The target is a single-stranded DNA-binding protein from Bacteria, a member of the family that coats and protects exposed DNA strands during replication and repair. The binder is a minibinder of 89 residues, built from four helices.

Target sequence: MARTLNKVMLIGNVGRDPEIRYTPSGVPVASIRLATNEYSRDSEGQLQEYTEWHSIVAWRQLAEMAERLIQQGTKLYVEGRIRSRSYEDSSGTKRTSYEIIADSIIVLSGRKDATAPGEQASDSAEESTGGDVPF

Starting design: GGGEEYYEYLNEQMRRLAAALFRIVLQIFEIAGSREEAEALVRDLFEDFDPELRERLLKYYYRGRGSLRENPKYREAYETMMRVLRELQ

Predicted complex (target, then binder):
């Protein structure tokens, strides 16, 4: 039974095509660089943008989805958990890096396999789809 | 195809996605210097989404409209988001 919580939720844009690798036993893993933007106002009232980069690791079926659907610029919603690890840099100094192990990834825009979206000129107000009840 | 499998996956996750997106809309309203700026930022958030995803989100948020519209803290953000989503259709 879990007595704690480790949860990360991100919406951002992919910075470069995912790197896809396979373990010796053939398990796929994807490395995804995701940018999130934060906005704040400075002392002069100007809107400032700060970009944070995240390292996302996706395993198995999520890695296969990433290979098929994700490319530079793709917008994602990611749920996962943060994992830290220690390493030594080239100067011998101990550093900590953080990765997000993805539990769920939803592509919001810019799909790699968008081969048949066709032109969707459906901004007409007469096209009502009605409300479906979600399950 | 591949599109149908993706959308089945999306239906299973819709609640969490919708909640996360609305939190972003609320954050936009906290930092925007005007209602016009807030609406522009909300539009920027959604305008490049897959049209089918926007349609699903619009339906989902409409179903939940009562609780969001009843809270004065959320009402303006909710109404702006719904207006933007409808206009992007």

Helix 1 of the binder lies along the target and makes most of the contacts. Tyr6 hydrogen-bonds to the backbone of the target's Val107, while Tyr9 bonds to target Ser104 and to the backbone of target Ile105. Leu10, Gln13 and Leu17 pack on target Ile106, and Leu17 also reaches Tyr77 and Leu108. Arg16 forms a salt bridge with target Glu79. Further along, Leu21 and Ile24 cover target Ile11, and Ile31 packs on target Tyr39. Helix 2 offers Glu37 to target Arg41. The loop before helix 3 brings Asp48 to target Lys75, Phe49 to Lys75 and Leu108, and Asp50 to the backbone of Leu108; Leu53, in helix 3, also packs on Leu108.

Every pose and every binding outcome here is computed from models, and none has been tested at the bench. Each trial is compared with the reference, meaning the best design so far, which at first is the starting design.

## Trial 1: Y7E, D50P, L53I

Three substitutions come together. The binder's Tyr7, in helix 1, only grazes target Arg111. Asp50, in the loop, shares a backbone-to-backbone hydrogen bond with target Leu108, and Leu53 packs on that same leucine.

The binder with Y7E, D50P and L53I is predicted to bind the target less avidly than the reference, which stays in place. Glu7 has no steady contact, Pro50 packs on target Leu108 and Ser109 without the backbone bond, and Ile53 lightly touches Val107 and Leu108. The pose shifts, and Asp48 loses its salt bridge with target Lys75. Those lost polar contacts probably matter, but the trial cannot say which substitution is responsible.

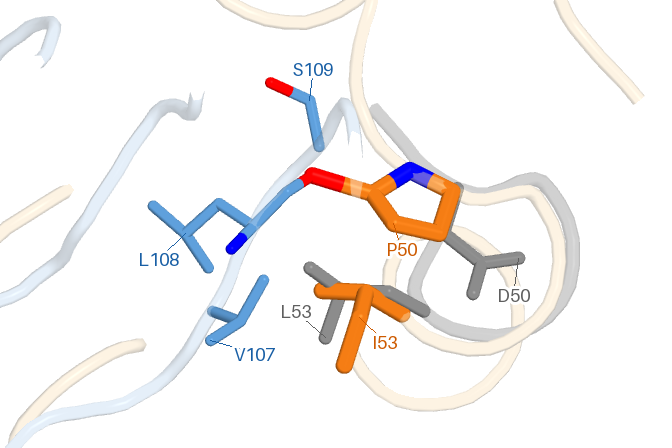
Close-up of D50P and L53I near target Val107, Leu108 and Ser109, with old side chains gray, new ones orange and target residues blue. In every panel, a dashed line is a polar contact in that particular model; some don't hold up in repeat predictions, and the text doesn't count them.

## Trial 2: D50F

The reference still has Asp50 in the loop, held to target Leu108 through the backbone while its side chain makes no listed contact.

Once D50F is introduced, the modelled interaction between binder and target weakens, and the reference is kept. Yet Phe50 keeps the backbone bond and packs on target Val107, Leu108, Ser109, Arg111 and Phe135. The pose shifts as well. The contacts do not explain the decline.

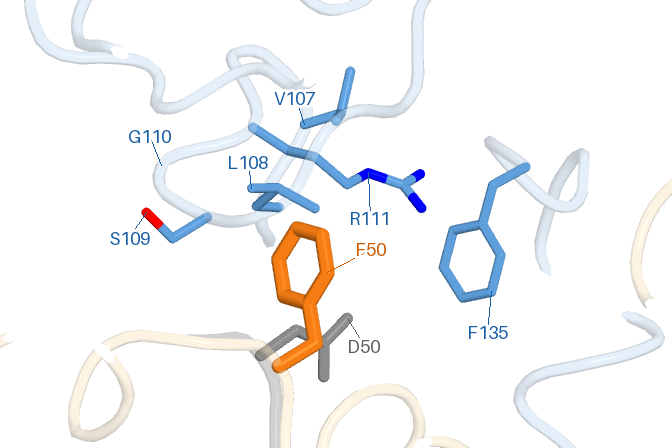
Close-up of D50F, with target Val107, Leu108, Ser109, Gly110, Arg111 and Phe135.

## Trial 3: L17H

Leu17 sits in the middle of helix 1 and packs on target Tyr77, Ile106 and Leu108.

Versus the reference, the L17H variant is probably the weaker binder, and by a wide margin; the reference stands. The model finds no dependable placement for it, so His17 has no contacts to report. A likely reason is polarity: histidine is a poorer match than leucine for a largely hydrophobic patch.

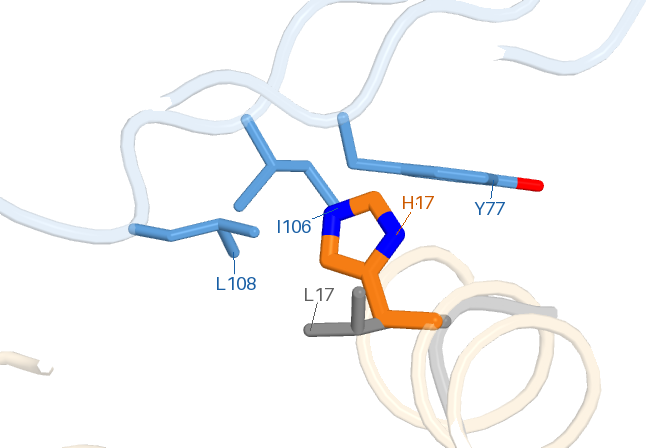
Close-up of L17H, with the variant laid onto the earlier design's pose beside target Tyr77, Ile106 and Leu108.

## Trial 4: Y7R, D48F, Q89E

The binder's Tyr7 grazes target Arg111, and loop residue Asp48 forms a salt bridge with target Lys75. Gln89, at the binder's end, has no steady contact.

Upon Y7R, D48F and Q89E, the complex with the target is expected to form far less readily, and the reference does not change. No trustworthy pose emerges for any of the new residues. Phenylalanine cannot pair with Lys75 as a charged aspartate does, which may contribute, but the three substitutions are not separated.

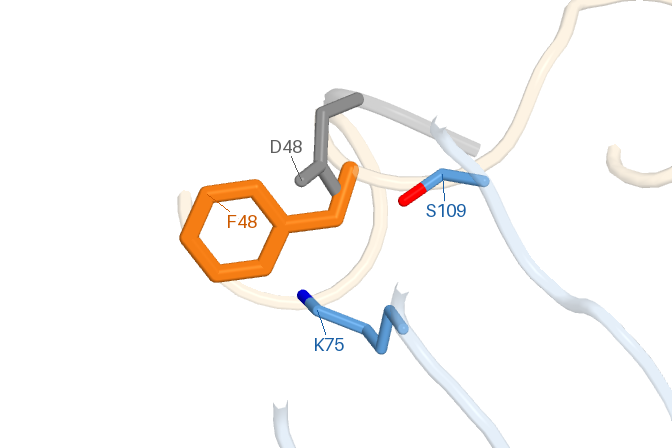
Close-up of D48F, with the variant laid onto the earlier design's pose beside target Lys75 and Ser109.

## Trial 5: F49D

Phe49 is the loop residue that packs on both Lys75 and Leu108 of the target.

If the binder is given F49D, it will likely bind the target much worse, so the reference holds. Again the model cannot settle on a pose. Aspartate is small and charged, and probably cannot replace the hydrophobic cover that phenylalanine gives Leu108.

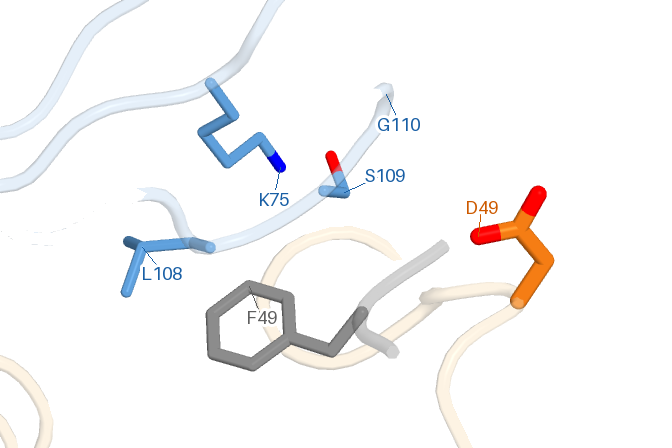
Close-up of F49D, with the variant laid onto the earlier design's pose beside target Lys75, Leu108, Ser109 and Gly110.

## Trial 6: R16M

Arg16, in helix 1, packs on target Glu79 and forms a salt bridge with it.

Affinity annotation (R16M): predicted improvement over the reference. This variant becomes the new reference. Met16 packs on target Met9 and Glu79, the pose shifts, and Leu17 no longer packs on target Ile106. Methionine's hydrophobic side chain suits Met9, which may help offset the lost salt bridge, though the shift leaves the cause uncertain.

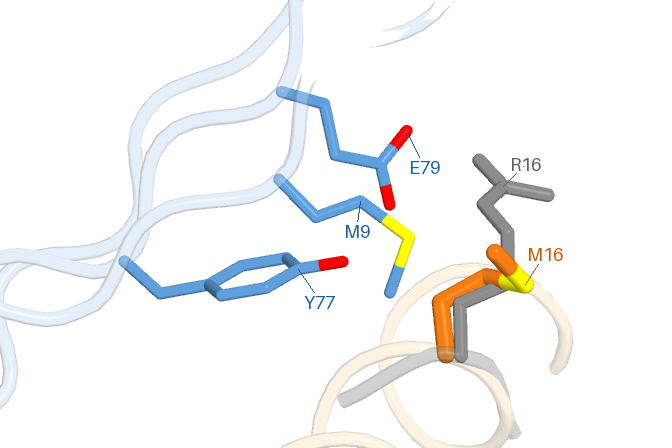
Close-up of R16M, with the old binder laid onto the new pose beside target Met9, Tyr77 and Glu79.

## Trial 7: D48I, E52F, R56H

In the reference, which now carries Met16, Asp48 has a salt bridge with target Lys75 and both bonds to and packs on target Ser109. Glu52 and Arg56, in helix 3, have no steady contact.

The binder with D48I, E52F and R56H is predicted to bind the target far less avidly than the reference, which is retained. No reliable pose is found. Isoleucine has no charge to offer Lys75, a plausible part of the problem, but the effects of the three changes cannot be told apart.

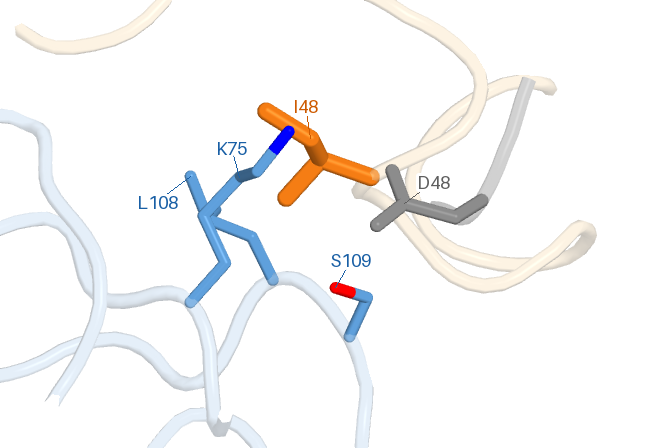
Close-up of D48I, with the variant laid onto the earlier design's pose beside target Lys75, Leu108 and Ser109.

## Trial 8: E37Q

Glu37, in helix 2, lies near target Arg41. In the current reference it touches that arginine only lightly.

Once E37Q is introduced, the interaction between this binder and the target is predicted to weaken, and the reference remains. Gln37 has no steady contact. The pose shifts, and helix 1 gains some: Tyr6 packs on target Leu69 and bonds to the backbone of Val107, while Leu10 packs on Ile106. Losing a negative charge near Arg41 may outweigh those gains.

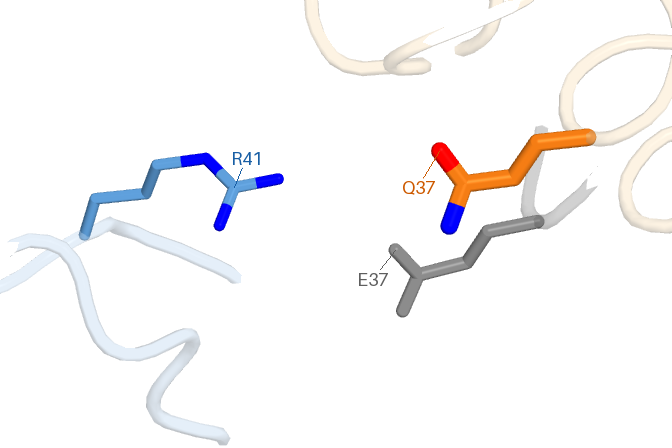
Close-up of E37Q, with target Arg41.

## Trial 9: D50Y

Asp50 is still present in the reference, bonded backbone to backbone with target Leu108.

Versus the reference, the D50Y variant is probably the stronger binder, and it takes over as the reference. Tyr50 keeps the backbone bond and packs on target Val107, Leu108, Ser109, Gly110, Ala116 and Pro117. With a shift in pose, Tyr6 bonds to the backbone of Val107, and Leu10 and Leu17 pack on Ile106. In exchange, Gln13 loses its bond to Ser104 and Asp48 its bond to Ser109. The broad aromatic contact likely helps. Phenylalanine fared differently in trial 2, but there residue 16 was still arginine, so the comparison is not clean.

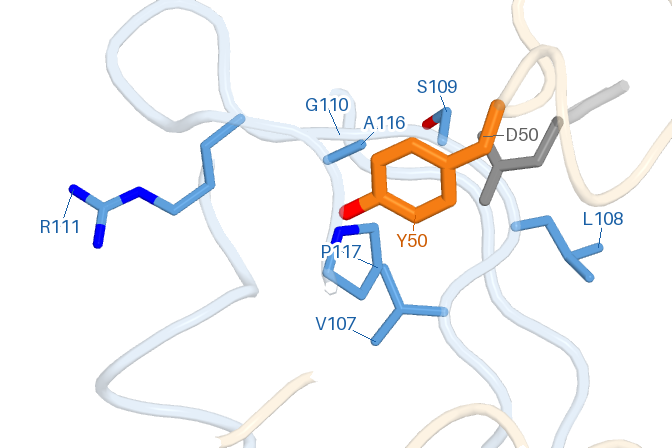
Close-up of D50Y, with target Val107, Leu108, Ser109, Gly110, Arg111, Ala116 and Pro117.

## Trial 10: Y74W

Tyr74, in helix 4, makes slight contact with target Phe135, the last residue of the target chain.

Upon Y74W, the complex with the target is expected to form about as readily, so the reference is unchanged. Trp74 does pack on Phe135. The larger aromatic surface gains a contact but, as modelled, no clear advantage.

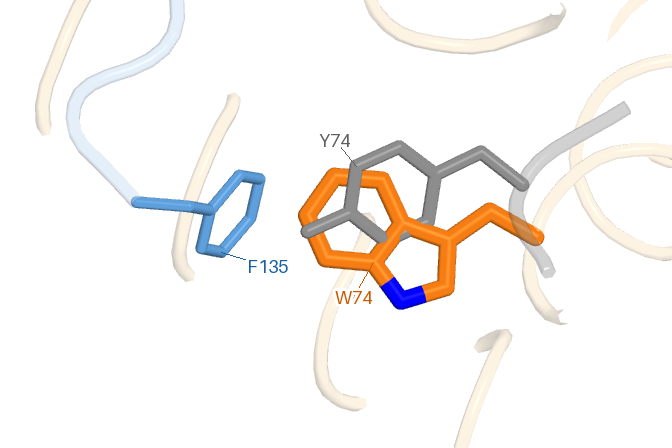
Close-up of Y74W, with target Phe135.

## Trial 11: Y7R, Q13L, M16R

All three substitutions fall in helix 1. In the reference, Tyr7 packs on target Gly118, Gln13 on target Ile106 and Met16 on target Met9.

If the binder is given Y7R, Q13L and M16R, it will likely bind the target better, and the triple variant becomes the reference. Arg7 has no steady contact. Leu13 packs on target Glu79, Ser104 and Ile106, and Arg16 restores the salt bridge with Glu79. The pose shifts: Leu53 and Arg56 now pack on Phe135, while Tyr6 loses its bond to Val107, Leu10 its packing on Ile106 and Ala20 its packing on Tyr77. Hydrophobic Leu13 against Ile106 and opposite charges at Arg16 and Glu79 both make sense, but the gain belongs to the set.

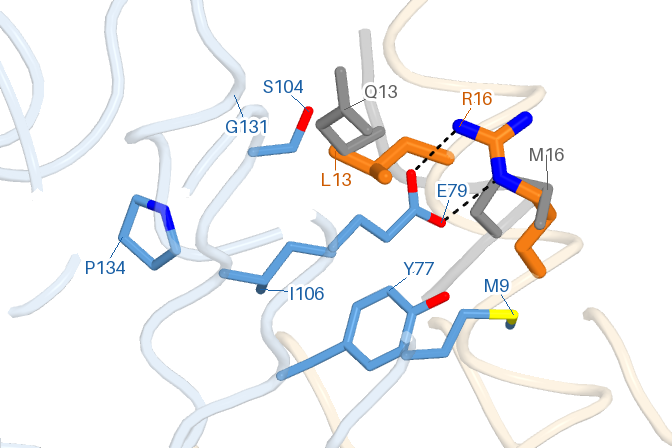
Close-up of Q13L and M16R, with target Met9, Tyr77, Glu79, Ser104, Ile106, Gly131 and Pro134.

## Trial 12: E52S, R69M, Y74W

Glu52, in helix 3, now packs on target Phe135. Arg69, also in helix 3, and Tyr74, in helix 4, have no steady contact.

Affinity annotation (E52S, R69M, Y74W): no clear departure from the reference is predicted, and the reference stays. Ser52 just grazes target Ala116, and Met69 and Trp74 remain without steady contact. The pose shifts, with Ile31 packing on target Ser40 and Tyr50 on Ala116. These small gains may balance the loss at residue 52.

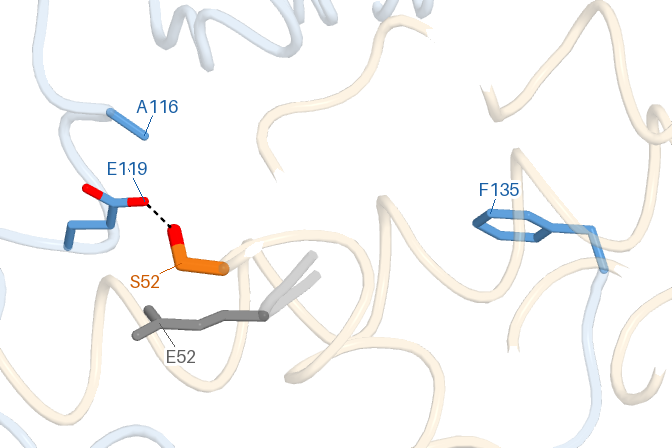
Close-up of E52S, with target Ala116, Glu119 and Phe135.

## Trial 13: E52S

Here the helix 3 substitution is tried alone, again replacing the Glu52 that packs on target Phe135.

The binder with E52S is predicted to bind the target about as avidly as the reference, which is kept. Ser52 has no steady contact. Glutamate's packing on Phe135 therefore seems to contribute little.

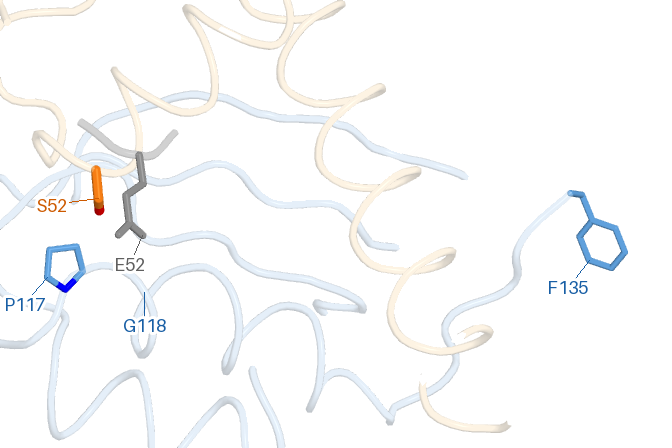
Close-up of E52S, with target Pro117, Gly118 and Phe135.

## Trial 14: Y74W

Tyr74 is also tested alone in this reference, where it has no steady contact with the target.

Once Y74W is introduced, the modelled interaction persists essentially unaltered, and so does the reference. Trp74 finds no steady contact either, which fits the flat result.

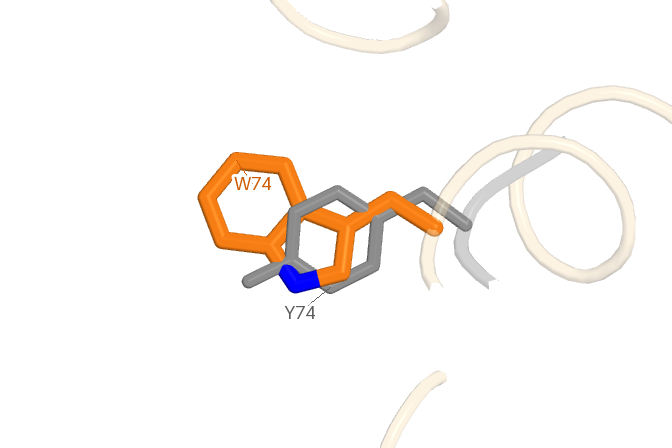
Close-up of Y74W, with no target residue close enough to be drawn.

## Trial 15: D48N

Asp48 holds its salt bridge with target Lys75 and packs on target Ser109.

Versus the reference, the D48N variant is probably the weaker binder by a large margin, and the reference stands. Asn48 makes only light contact with target Leu108 and Ser109, and the pose shifts. Asparagine is close to aspartate in size but uncharged, so the lost charge pairing with Lys75 is the likely reason.

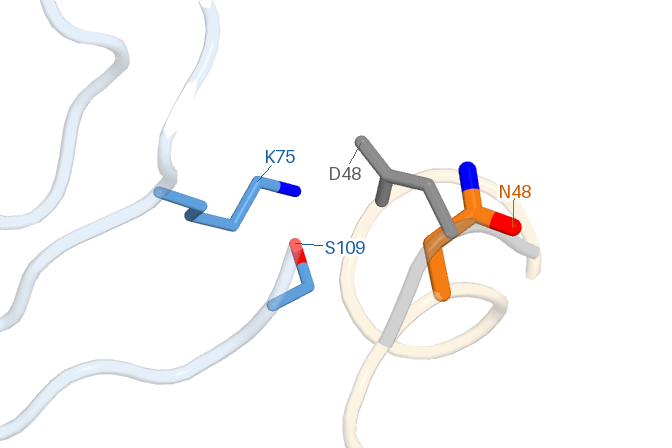
Close-up of D48N, with target Lys75 and Ser109.

## Trial 16: F49M

Next to it in the loop, Phe49 packs on target Lys75 and Leu108.

Upon F49M, the complex with the target is expected to form about as readily, and the reference does not move. Met49 still packs on Leu108 but not on Lys75, and the pose shifts. Methionine is also large and hydrophobic, which probably lets it stand in for phenylalanine.

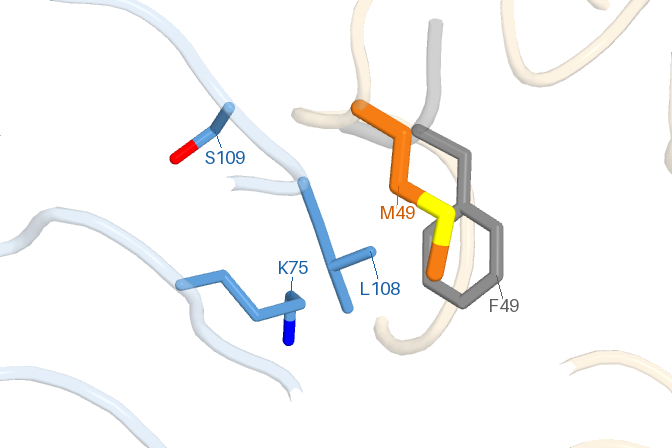
Close-up of F49M, with target Lys75, Leu108 and Ser109.

## Trial 17: L13A, L17F, D44E

Leu13 packs on target Glu79, Ser104 and Ile106, and Leu17 on target Tyr77, Ile106 and Leu108. Asp44, in helix 2, lightly touches target Lys75.

If the binder is given L13A, L17F and D44E, it will likely bind the target much worse, leaving the reference as it was. Ala13 has only faint contacts, Phe17 packs on Ile11, Tyr77 and Leu108 but not Ile106, and Glu44 has no steady contact. In the shifted pose Arg23 and Tyr74 pack on Phe135, but Leu53 and Arg56 leave it, and Leu21 leaves Ile11. Alanine's small size may cost cover over Ile106, though the shares of the three substitutions remain unknown.

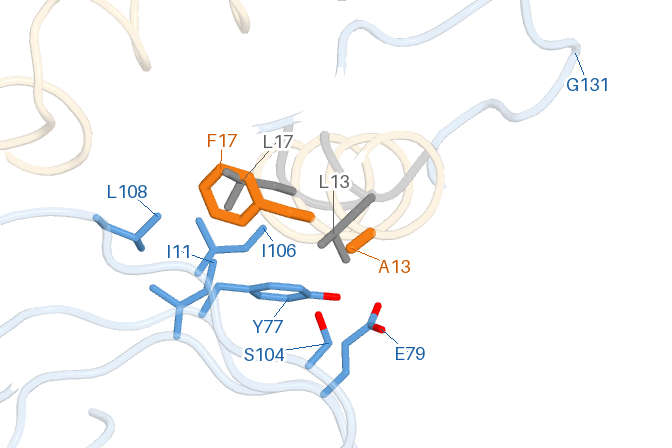
Close-up of L13A and L17F, with target Ile11, Tyr77, Glu79, Ser104, Ile106, Leu108 and Gly131.

## Trial 18: E52D

Glu52 packs on target Phe135, as in the earlier trials from this reference.

Affinity annotation (E52D): no clear departure from the reference is predicted, and nothing is carried forward. Asp52 has no steady contact. The pose shifts so that Phe22, Arg23 and Leu26 pack on Phe135 in place of Leu53 and Arg56. That exchange may explain the even result.

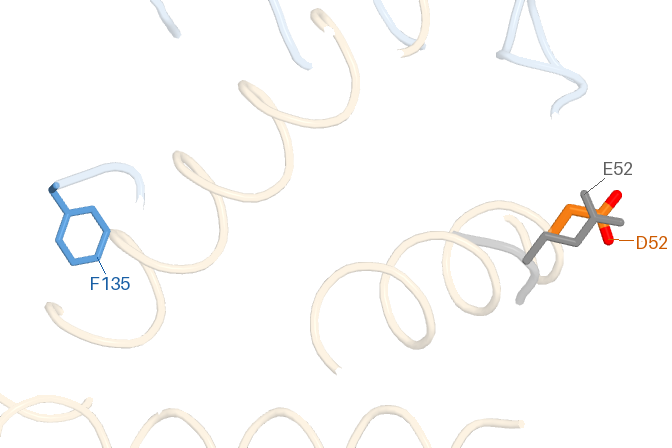
Close-up of E52D, with target Phe135.

## Trial 19: R7K

Arg7, near the start of helix 1, has no steady contact with the target.

The binder with R7K is predicted to bind the target about as avidly as the reference, which is retained. Lys7 has no steady contact, though Leu10 now packs on Phe135. Swapping one positive side chain for another away from the interface would be expected to change little.

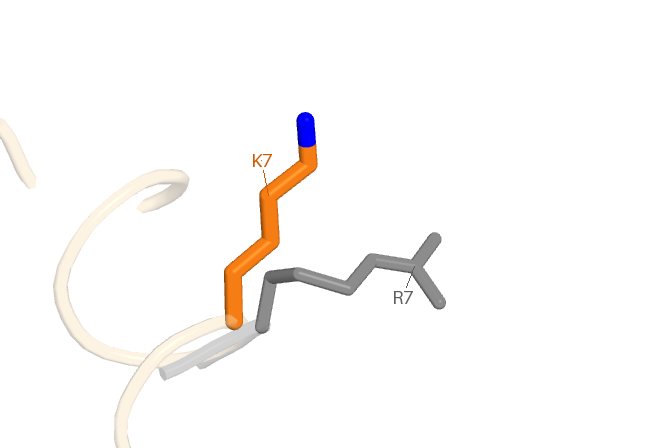
Close-up of R7K, with the old binder laid onto the new pose and no target residue close enough to be drawn.

## The best design and what this target wants

The best design is the one from trial 11. It differs from the start by Y7R, Q13L and D50Y, with arginine back at position 16, and is predicted to bind far better than the starting design.

Final design: GGGEEYREYLNELMRRLAAALFRIVLQIFEIAGSREEAEALVRDLFEDFYPELRERLLKYYYRGRGSLRENPKYREAYETMMRVLRELQ

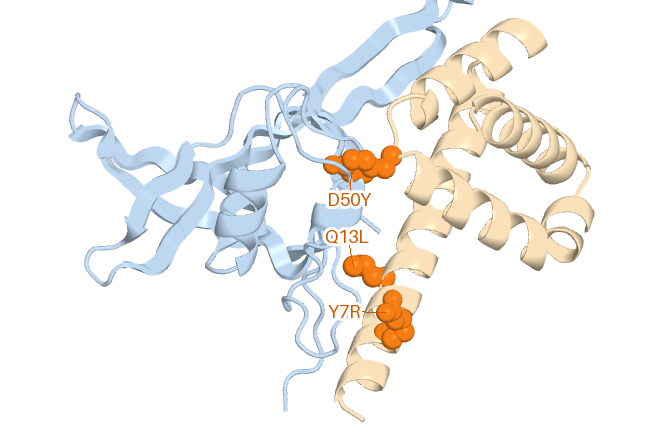
The whole final complex, with the target pale blue, the binder pale orange and the side chains that differ from the start shown as orange spheres.

The predictions favor a hydrophobic face on helix 1. Leucine at 17 covers target Tyr77, Ile106 and Leu108, and histidine there is predicted to be very costly. Leucine at 13 also looks favorable against Ile106, although it was never tested alone. Position 16 depends on its surroundings: methionine helped in one setting, and the return to arginine, facing Glu79, came with a gain in another.

The loop needs more exact chemistry. Position 48 should keep its negative charge for target Lys75; asparagine alone brings a large predicted loss, and both sets that put a hydrophobic residue there also fail badly. Position 49 wants a large hydrophobic side chain over Leu108, either phenylalanine or methionine, and not aspartate. Tyrosine at 50 is favored for its wide contact around Leu108 to Gly110, while phenylalanine did worse in an earlier background for reasons the contacts do not show. Proline at 50 is best avoided, with the caution that it was tried only alongside other changes.

In helix 2, glutamate at 37 is worth keeping near target Arg41. Positions 7, 52 and 74 appear tolerant in the final design, so contacts with Phe135 from 52 or 74 are poor places to look for large gains.